# Mutating a nanobody against NADH-quinone oxidoreductase subunit C/D

The target was NADH-quinone oxidoreductase subunit C/D from unclassified Candidatus Heimdallarchaeota.

Target sequence: MANKNLSLEEIEKKITSEFSDSETRIDPEARLNVFVENSKLLDVANYIKHELGFNHPNMCTATDTKEVIEVLWHVDNVIDDKILILRTNTDRDNSIVFSLTPVWKGMNWHERETYDLLGVKFDGHPDLRRLLLPDNWEGHPLREDYVYRKPNYRKLEDL

Starting nanobody, numbered sequentially along the chain: QVQLVESGGGSVQAGGSLRLSCAASGSIDDSWGMAWFRQAPGKGREGVAVIAHSTYYADAVKGRFTISQDNAKNTLYLQMNSLKPEDTAMYYCAARDLSKDTPGSPVTEDDIYWGQGTQVTVSS

Predicted starting complex, target first:
């Protein structure tokens, strides 16, 4: 765990030195964005937590761009007041990324929200099921290609 | 048992603004997931915005719509700016008390509360 209050630029350099294939950007809101392929996601997340002190899982969300689904995890170094956004793309027709619950247990419900609304599956999540919508709801209602379907169930009187 | 009642719908010219409200009959707090859905004539019901642990927007409304809630008033809001004719729809509020989520148990239709809807019409 780092004892030094590093600047975002210093954090960026450490990440790109350790993971040369990562792409990074500091945005206008002073958040460090880190773009990685899904195959490196757990390694980068573990480094960010254990070596750079980003211990606080803030949120998980996703964006349907019509070409891909982008998954975003926001994590904070609360002691040094730094914000990092870990990002990966996944295929729209087979949206699967590694769960980051092995790194931050607090991502549990955040990832369930993203699964429920946008249909991203999180490989390694301990209890991946819908959070807001009923389990028999067809599809994921914030996707750009969503078409409403009635829940797939039978009424008791039909049996 | 919570009832949800939407209000604030109406007719507006393109480029205009509306603020939808969803009043809950019981206490709502940060342990609730709240959402706006919409349904245009002849089309399916689609998600618009969700606020739970995170905030989500359908891509078609990002930057124009803002979901928020006021727990003291037990009310969910949808601020709609820069309205377009394609935003014409019946808007529905939905809610679930997430504190009642049970590990390993499926969410059922009885866990979700829905409002009756409020109509938004945007003319060109």
């Amino acid at each position: 765990m780092a004892n030094k209050n590093l600047s975002l630029e210093e954090i960026e350099k450490k990440i790109t030195s350790e993971f040369s294939d990562s792409e990074t950007r500091i945005d206008p809101e002073a958040r460090l964005n880190v773009f990685v392929e899904n195959s490196k996601l757990l390694d980068v997340a573990n480094y960010i937590k254990h070596e750079l002190g980003f211990n606080h899982p803030n949120m998980c969300t996703a964006t349907d761009t019509k070409e891909v689904i982008e998954v975003l995890w926001h994590v904070d170094n609360v002691i040094d007041d730094k914000i990092l956004i870990l990002r990966t793309n996944t295929d729209r027709d087979n949206s699967i990324v590694f769960s980051l619950t092995p790194v931050w247990k607090g991502m549990n419900w955040h990832e369930r929200e993203t699964y429920d609304l946008l249909g991203v599956k999180f490989d390694g999540h301990p209890d991946l099921r819908r959070l807001l919508l009923p389990d028999n709801w067809e599809g994921h209602p914030l996707r750009e290609d969503y078409v409403y379907r009635k829940p797939n169930y039978r009424k008791l009187e039909d049996l | 048992q919570v009832q949800l009642v939407e209000s604030g719908g109406g007719s507006v010219q393109a480029g205009g603004s509306l603020r939808l409200s969803c009043a809950a009959s019981g206490s709502i707090d940060d342990s609730w997931g709240m959402a706006w859905f919409r349904q245009a004539p002849g089309k399916g019901r689609e998600g618009v915005a969700v606020i739970a642990h995170s905030t989500y927007y359908a891509d078609a409304v990002k930057g124009r719509f803002t979901i928020s809630q006021d727990n003291a008033k037990n009310t969910l809001y949808l601020q709609m700016n820069s309205l377009k004719p394609e935003d014409t729809a019946m808007y529905y509020c939905a809610a679930r008390d997430l504190s009642k989520d049970t590990p390993g148990s499926p969410v059922t239709e009885d866990d979700i509360y829905w409002g009756q809807g409020t109509q938004v019409t945007v003319s060109s």

All structures and binding outcomes described here came from computation, and none was measured experimentally.

## Trial 1: S54G + R96D

In the binder's CDR2 loop, S54 hydrogen-bonded to target C60 and E113. In CDR3, R96 bonded to the backbone of target L131 and lay against L132, near the like-charged R112.

The pair brought a large predicted loss, leaving the starting design as the running best. No reliable complex emerged. Aspartate might have suited target R112 electrostatically, but probably lacked arginine's reach, while glycine may have loosened CDR2.

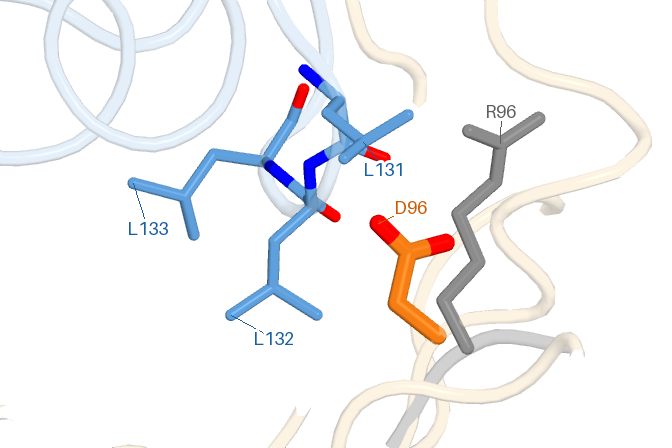
R96D overlaid on the earlier pose beside target L131, L132 and L133, with the old side chain gray, the new one orange and the target blue. Only one of the repeated predictions is pictured each time, with dashes for its possible hydrogen bonds; some don't hold up in repeat predictions, and the text doesn't count them.

## Trial 2: H53Y + S105E

H53 in CDR2 rested against target W109, H110 and E113, while S105 in CDR3 used its backbone to bond to target R129.

Computed binding was essentially unchanged, and neither mutation was kept. Y53 still met target W109 and H110, and the backbone bonds from positions 53 and 105 survived. One ring apparently could replace another, and a backbone contact need not depend on the side chain.

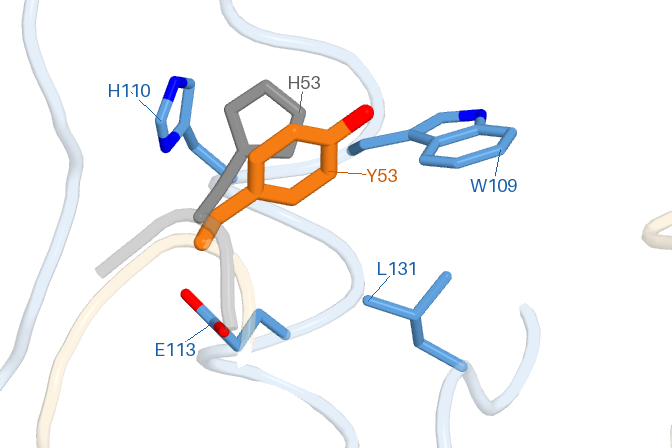
H53Y beside target W109, H110, E113 and L131.

## Trial 3: G104A + S105P

These CDR3 neighbors bonded through their backbones, G104 to target D127 and S105 to target R129.

The variant came out behind in the prediction and was dropped. Neither new residue held a persistent contact. Glycine permits unusual backbone angles, whereas proline restricts them and lacks an amide hydrogen, so the pair probably reshaped the loop.

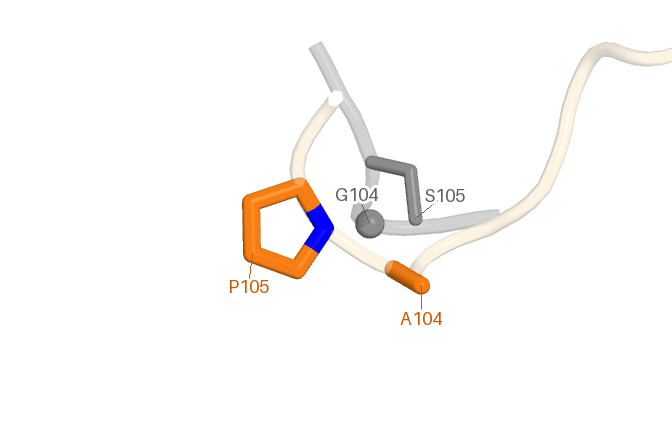
G104A + S105P, with the old binder overlaid on the new pose.

## Trial 4: H53T + D101Q

Binder H53 touched target W109, H110 and E113. D101 in CDR3 also touched W109 and formed salt bridges with target R112 and R129.

Computed binding went down, so the running best stood. T53 hydrogen-bonded to target H110 and E113, and Q101 to R129 and the L131 backbone, but the salt bridges disappeared. Neutral bonds may have been poor compensation beside these arginines, although H53T could also have contributed.

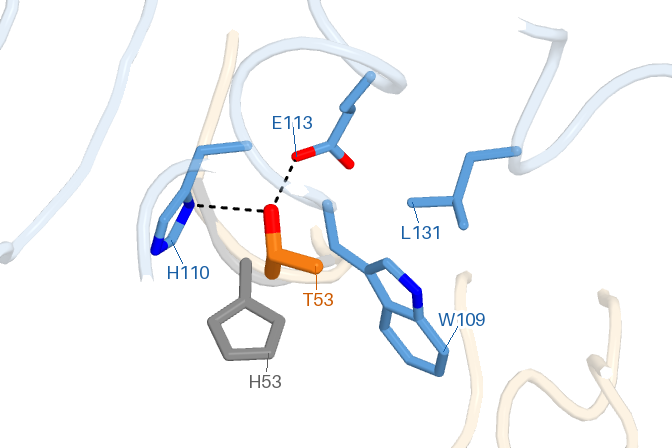
H53T with target W109, H110, E113 and L131.

## Trial 5: Y56F + D101F

Y56 in CDR2 lay against target T61, L117 and L142 and hydrogen-bonded to E113, T114 and the C60 backbone. Binder D101 paired with target R112 and R129.

The variant was far inferior by the score and was discarded. Its binding geometry could not be established. Phenylalanine removed both the hydroxyl at 56 and the charge at 101, and either loss could have left polar target groups without a partner.

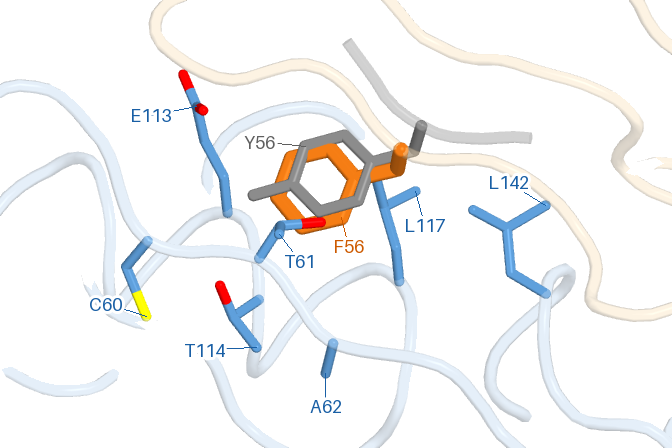
Y56F among target C60, T61, E113, T114, L117 and L142.

## Trial 6: R96D + P106I

Within CDR3, R96 contacted target L131 and L132, and P106 leaned on target D135.

Computed binding fell steeply, and the pair was rejected. There was no dependable model of the complex. A second large loss involving R96D cast suspicion on that mutation, though it was never tested alone.

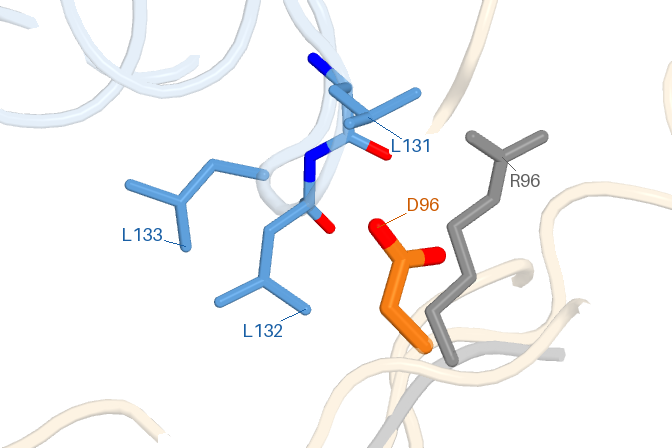
R96D superimposed on the earlier pose near target L131, L132 and L133.

## Trial 7: Y56Q + S105W

Binder Y56 combined hydrogen bonding with nonpolar contact to target L117 and L142. S105 made a backbone bond to target R129.

The prediction was about level, so the running best stayed. Q56 bonded to target T61 and the C60 backbone but no longer reached the leucines, while W105 preserved the bond to R129. This suggested that a polar group at 56 could serve without an aromatic ring.

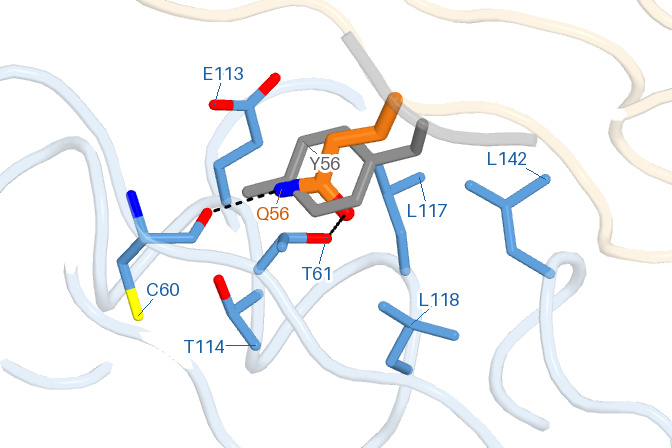
Y56Q with target C60, T61, E113, T114 and L117.

## Trial 8: P103L + V107I

In CDR3, P103 only grazed target D127 and R129. V107 sat against target L131, L133 and P134 and shared a backbone hydrogen bond with D135.

These mutations were expected to hurt and were not retained. L103 reached target D127, and I107 gained R130 while losing L133. The binder's G104 bond to D127 and P106 contact with D135 also vanished, suggesting that the added bulk displaced the loop.

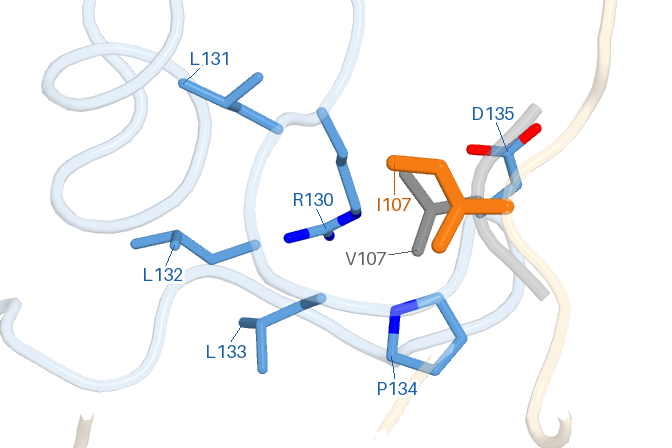
V107I alongside target residues R130 through D135.

## Trial 9: S54F + V107E

The binder's small S54 bonded to target C60 and E113, while V107 occupied the nonpolar surface of target L131, L133 and P134.

A large predicted loss ruled out the pair. Without a trustworthy structure, the cause remained uncertain. Phenylalanine may have crowded the serine site, and glutamate would have put a charge on a hydrophobic patch near the acidic target D135.

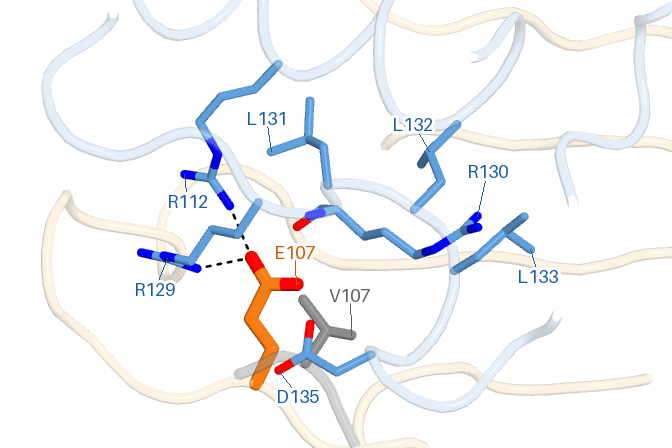
V107E near target R130, L131, L133 and D135.

## Trial 10: E109W + I112F

Late in CDR3, binder E109 touched target P134 and hydrogen-bonded to N136. Binder I112 rested on target L133 and P134.

This variant came out ahead in the prediction and became the running best. The binder's new W109 kept the old contacts and added target W137, while F112 stayed on L133 and P134. Broad rings plausibly covered this nonpolar stretch more fully, but the contributions of the two mutations could not be separated.

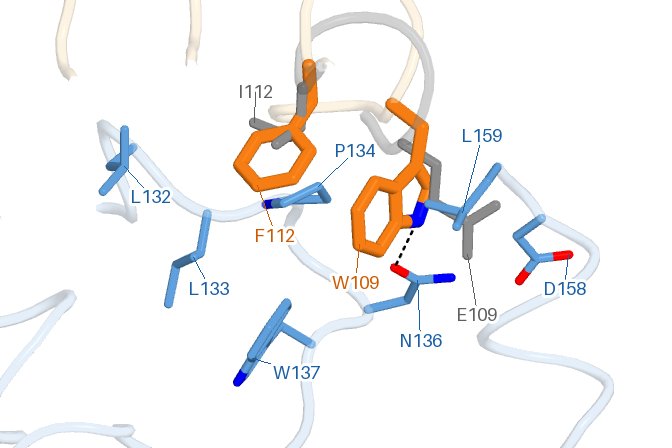
E109W + I112F beside target L133, P134, N136 and W137.

## Trial 11: Y56H + W109D

Binder Y56 bonded to target C60 and E113 and touched T61, T114, L117 and L142. The recently introduced binder W109 contacted target P134, N136 and W137.

Computed binding went up, giving a running best with H56, D109 and F112. H56 hydrogen-bonded to target T61 and E113 and still touched L117, whereas D109 merely brushed P134. Elsewhere, binder D59 reached target T63 and D64, and the backbone of binder A60 bonded to target E144.

The compact histidine may have let CDR2 settle differently, although neither mutation was isolated. Tryptophan at binder position 109 was evidently dispensable in this setting.

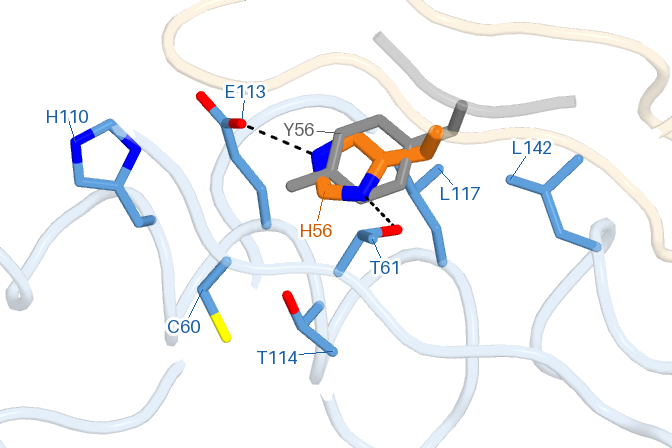
Y56H among target C60, T61, E113, T114 and L117.

## Trial 12: H53F + S54R

Binder H53 now touched target W109 and bonded to E113. S54 lay against target M59 and bonded to C60, H110 and E113.

The pair fell far behind in the prediction and was set aside. F53 contacted target W109, H110 and L131 but bonded to E113 only through its backbone, and R54 retained only M59. Arginine was probably too long to reproduce serine's close hydrogen bonds.

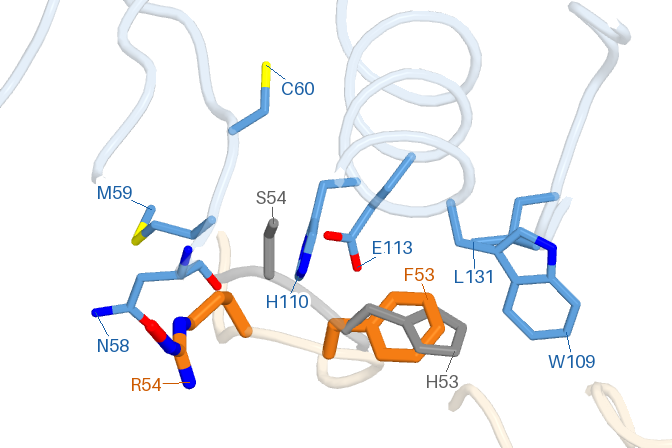
H53F + S54R with target M59, C60, W109, H110 and E113.

## Trial 13: T55F + A58P

Both CDR2 residues made only marginal contact, T55 with target M59 and T61, and A58 with target L142.

There was no appreciable predicted gain or loss, and neither mutation was adopted. F55 settled on target M59 and made a backbone bond to T61, while P58 met L142. Binder D59, however, lost target D64 and E144, so the changes may have offset each other.

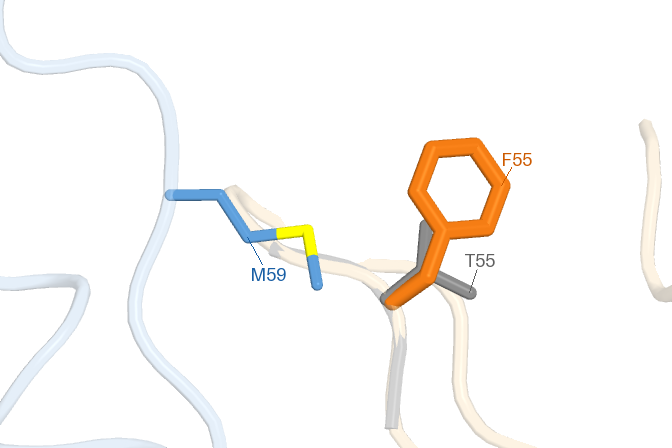
T55F next to target M59.

## Trial 14: V107I + F112Y

In the running best, V107 touched target P134, and F112 covered target L133 and P134.

The variant was inferior by the score and went no further. I107 spread across target R130, L131, L133, P134 and D135, bonding to D135 through its backbone, and Y112 added L132. These broader contacts did not explain the loss. V107I had also accompanied a loss in trial 8, which hinted that valine fitted better.

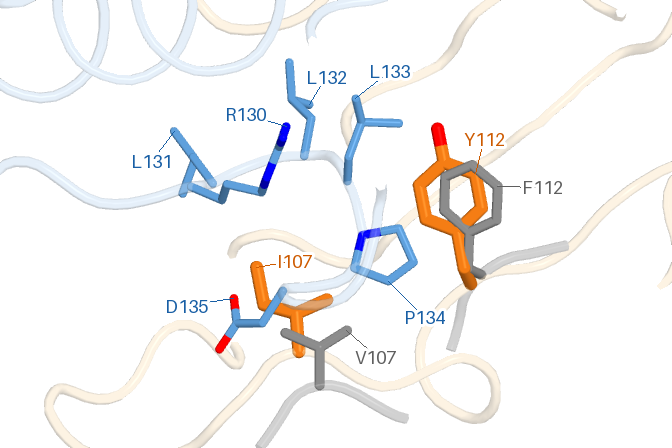
V107I + F112Y along target residues R130 through D135.

## Trial 15: A52K + H53D

In CDR2, A52 and H53 both touched target E113. H53 also hydrogen-bonded to it and lay against target W109.

Together the mutations were expected to hurt severely, and the running best was unchanged. No convincing bound arrangement was found. Aspartate may have been repelled by target E113, while lysine, despite its complementary charge, may not have fitted in alanine's space.

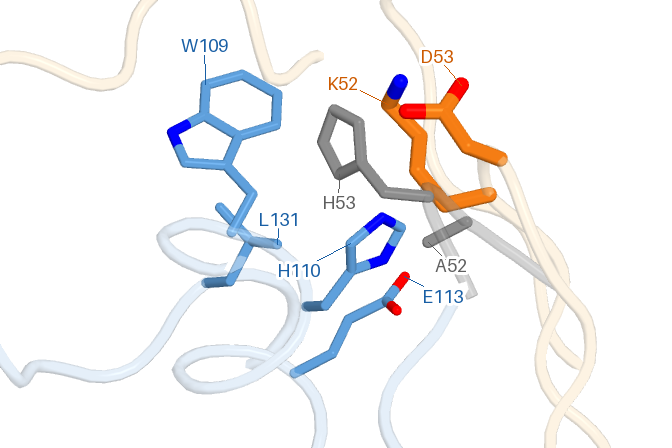
A52K + H53D near target W109, H110, E113 and L131.

## Trial 16: H56R + D101E

Binder H56 bonded to target T61 and E113 and touched L117. D101 formed salt bridges with target R112 and R129 and touched L131.

Computed binding dropped sharply, so neither mutation was carried forward. R56 gained a salt bridge to target E113 but left L117, and binder S54 lost target M59 and C60. E101 kept its salt bridges but approached the like-charged target D127. The longer side chains may have disturbed their surroundings more than the new bonds could repay.

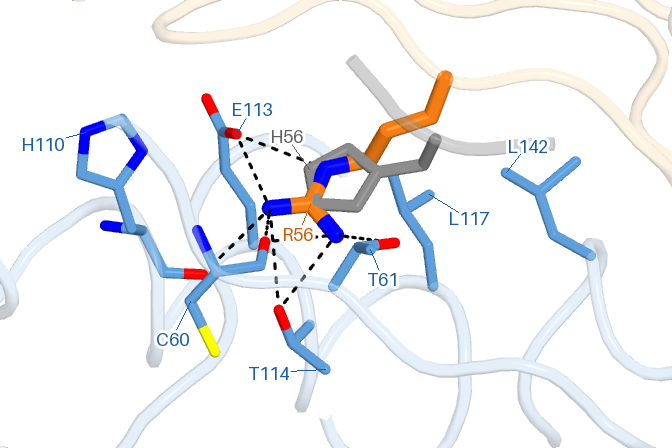
H56R among target C60, T61, H110, E113 and T114.

## Trial 17: S54R + F112L

Binder S54 bonded to target C60, H110 and E113, while F112 rested on target L133 and P134.

By the score, the variant was far inferior, and it was rejected. R54 exchanged serine's hydrogen bonds for bonds to target N58, and binder H53 and H56 no longer pressed against E113. L112 retained only target P134. Both loops appeared to have lost some of their fit.

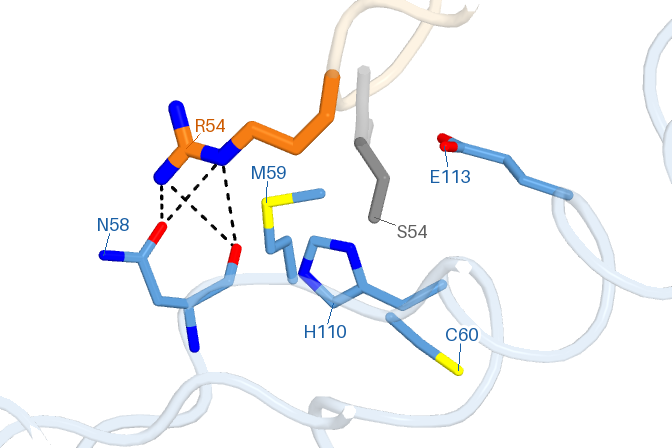
S54R beside target N58, M59, C60, H110 and E113.

## Trial 18: S54R + D101E

Binder S54 supplied hydrogen bonds beside target M59, and D101 complemented the charges of target R112 and R129.

The result was a large predicted loss, leaving the running best in place. E101 preserved the salt bridges, but R54 touched only target M59, and binder H56 lost target T61. Every variant containing S54R had fallen far behind, making it the likelier cause, though D101E had also appeared only in large losses.

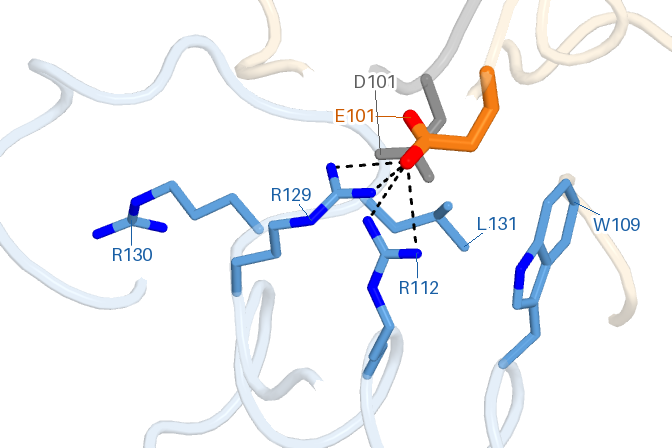
D101E with target W109, R112, R129 and L131.

## The final design and what the predictions favor

The best design came from trial 11. It differed from the start by Y56H + E109D + I112F and was far ahead of it in predicted binding, with a confidently modelled interface.

Final sequence: QVQLVESGGGSVQAGGSLRLSCAASGSIDDSWGMAWFRQAPGKGREGVAVIAHSTHYADAVKGRFTISQDNAKNTLYLQMNSLKPEDTAMYYCAARDLSKDTPGSPVTDDDFYWGQGTQVTVSS

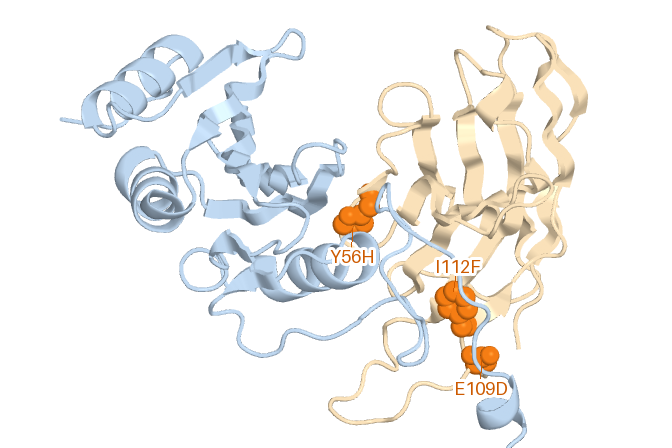
The final complex, with the target pale blue, the binder pale orange and the side chains of Y56H + E109D + I112F as orange spheres.

In CDR2, the predictions favor compact hydrogen-bonding residues facing target C60, T61, H110 and E113. The preferred set is A52 followed by H53, S54 and H56. Tyrosine at 53 and tyrosine or glutamine at 56 also appear workable.

In CDR3, they favor aspartate at 101 opposite target R112 and R129, together with coverage of the nonpolar target stretch L131 to P134 by binder R96, L98, V107 and F112. Binder positions 105 and 109 seem more permissive. The framework extends the interface, with binder F37 and W114 against target W137 and the G47 backbone bonded to target P141.

Because mutations came in pairs, warnings about single residues remain inferences. The predictions argue most consistently against bulk at 54, aspartate at 96, and replacing D101 or V107. They also discourage new charges at 52 and 53, phenylalanine or arginine at 56, and a stiffened backbone at 104 and 105. They favor side chains that fit without displacing their neighbors over those that simply touch more of the target.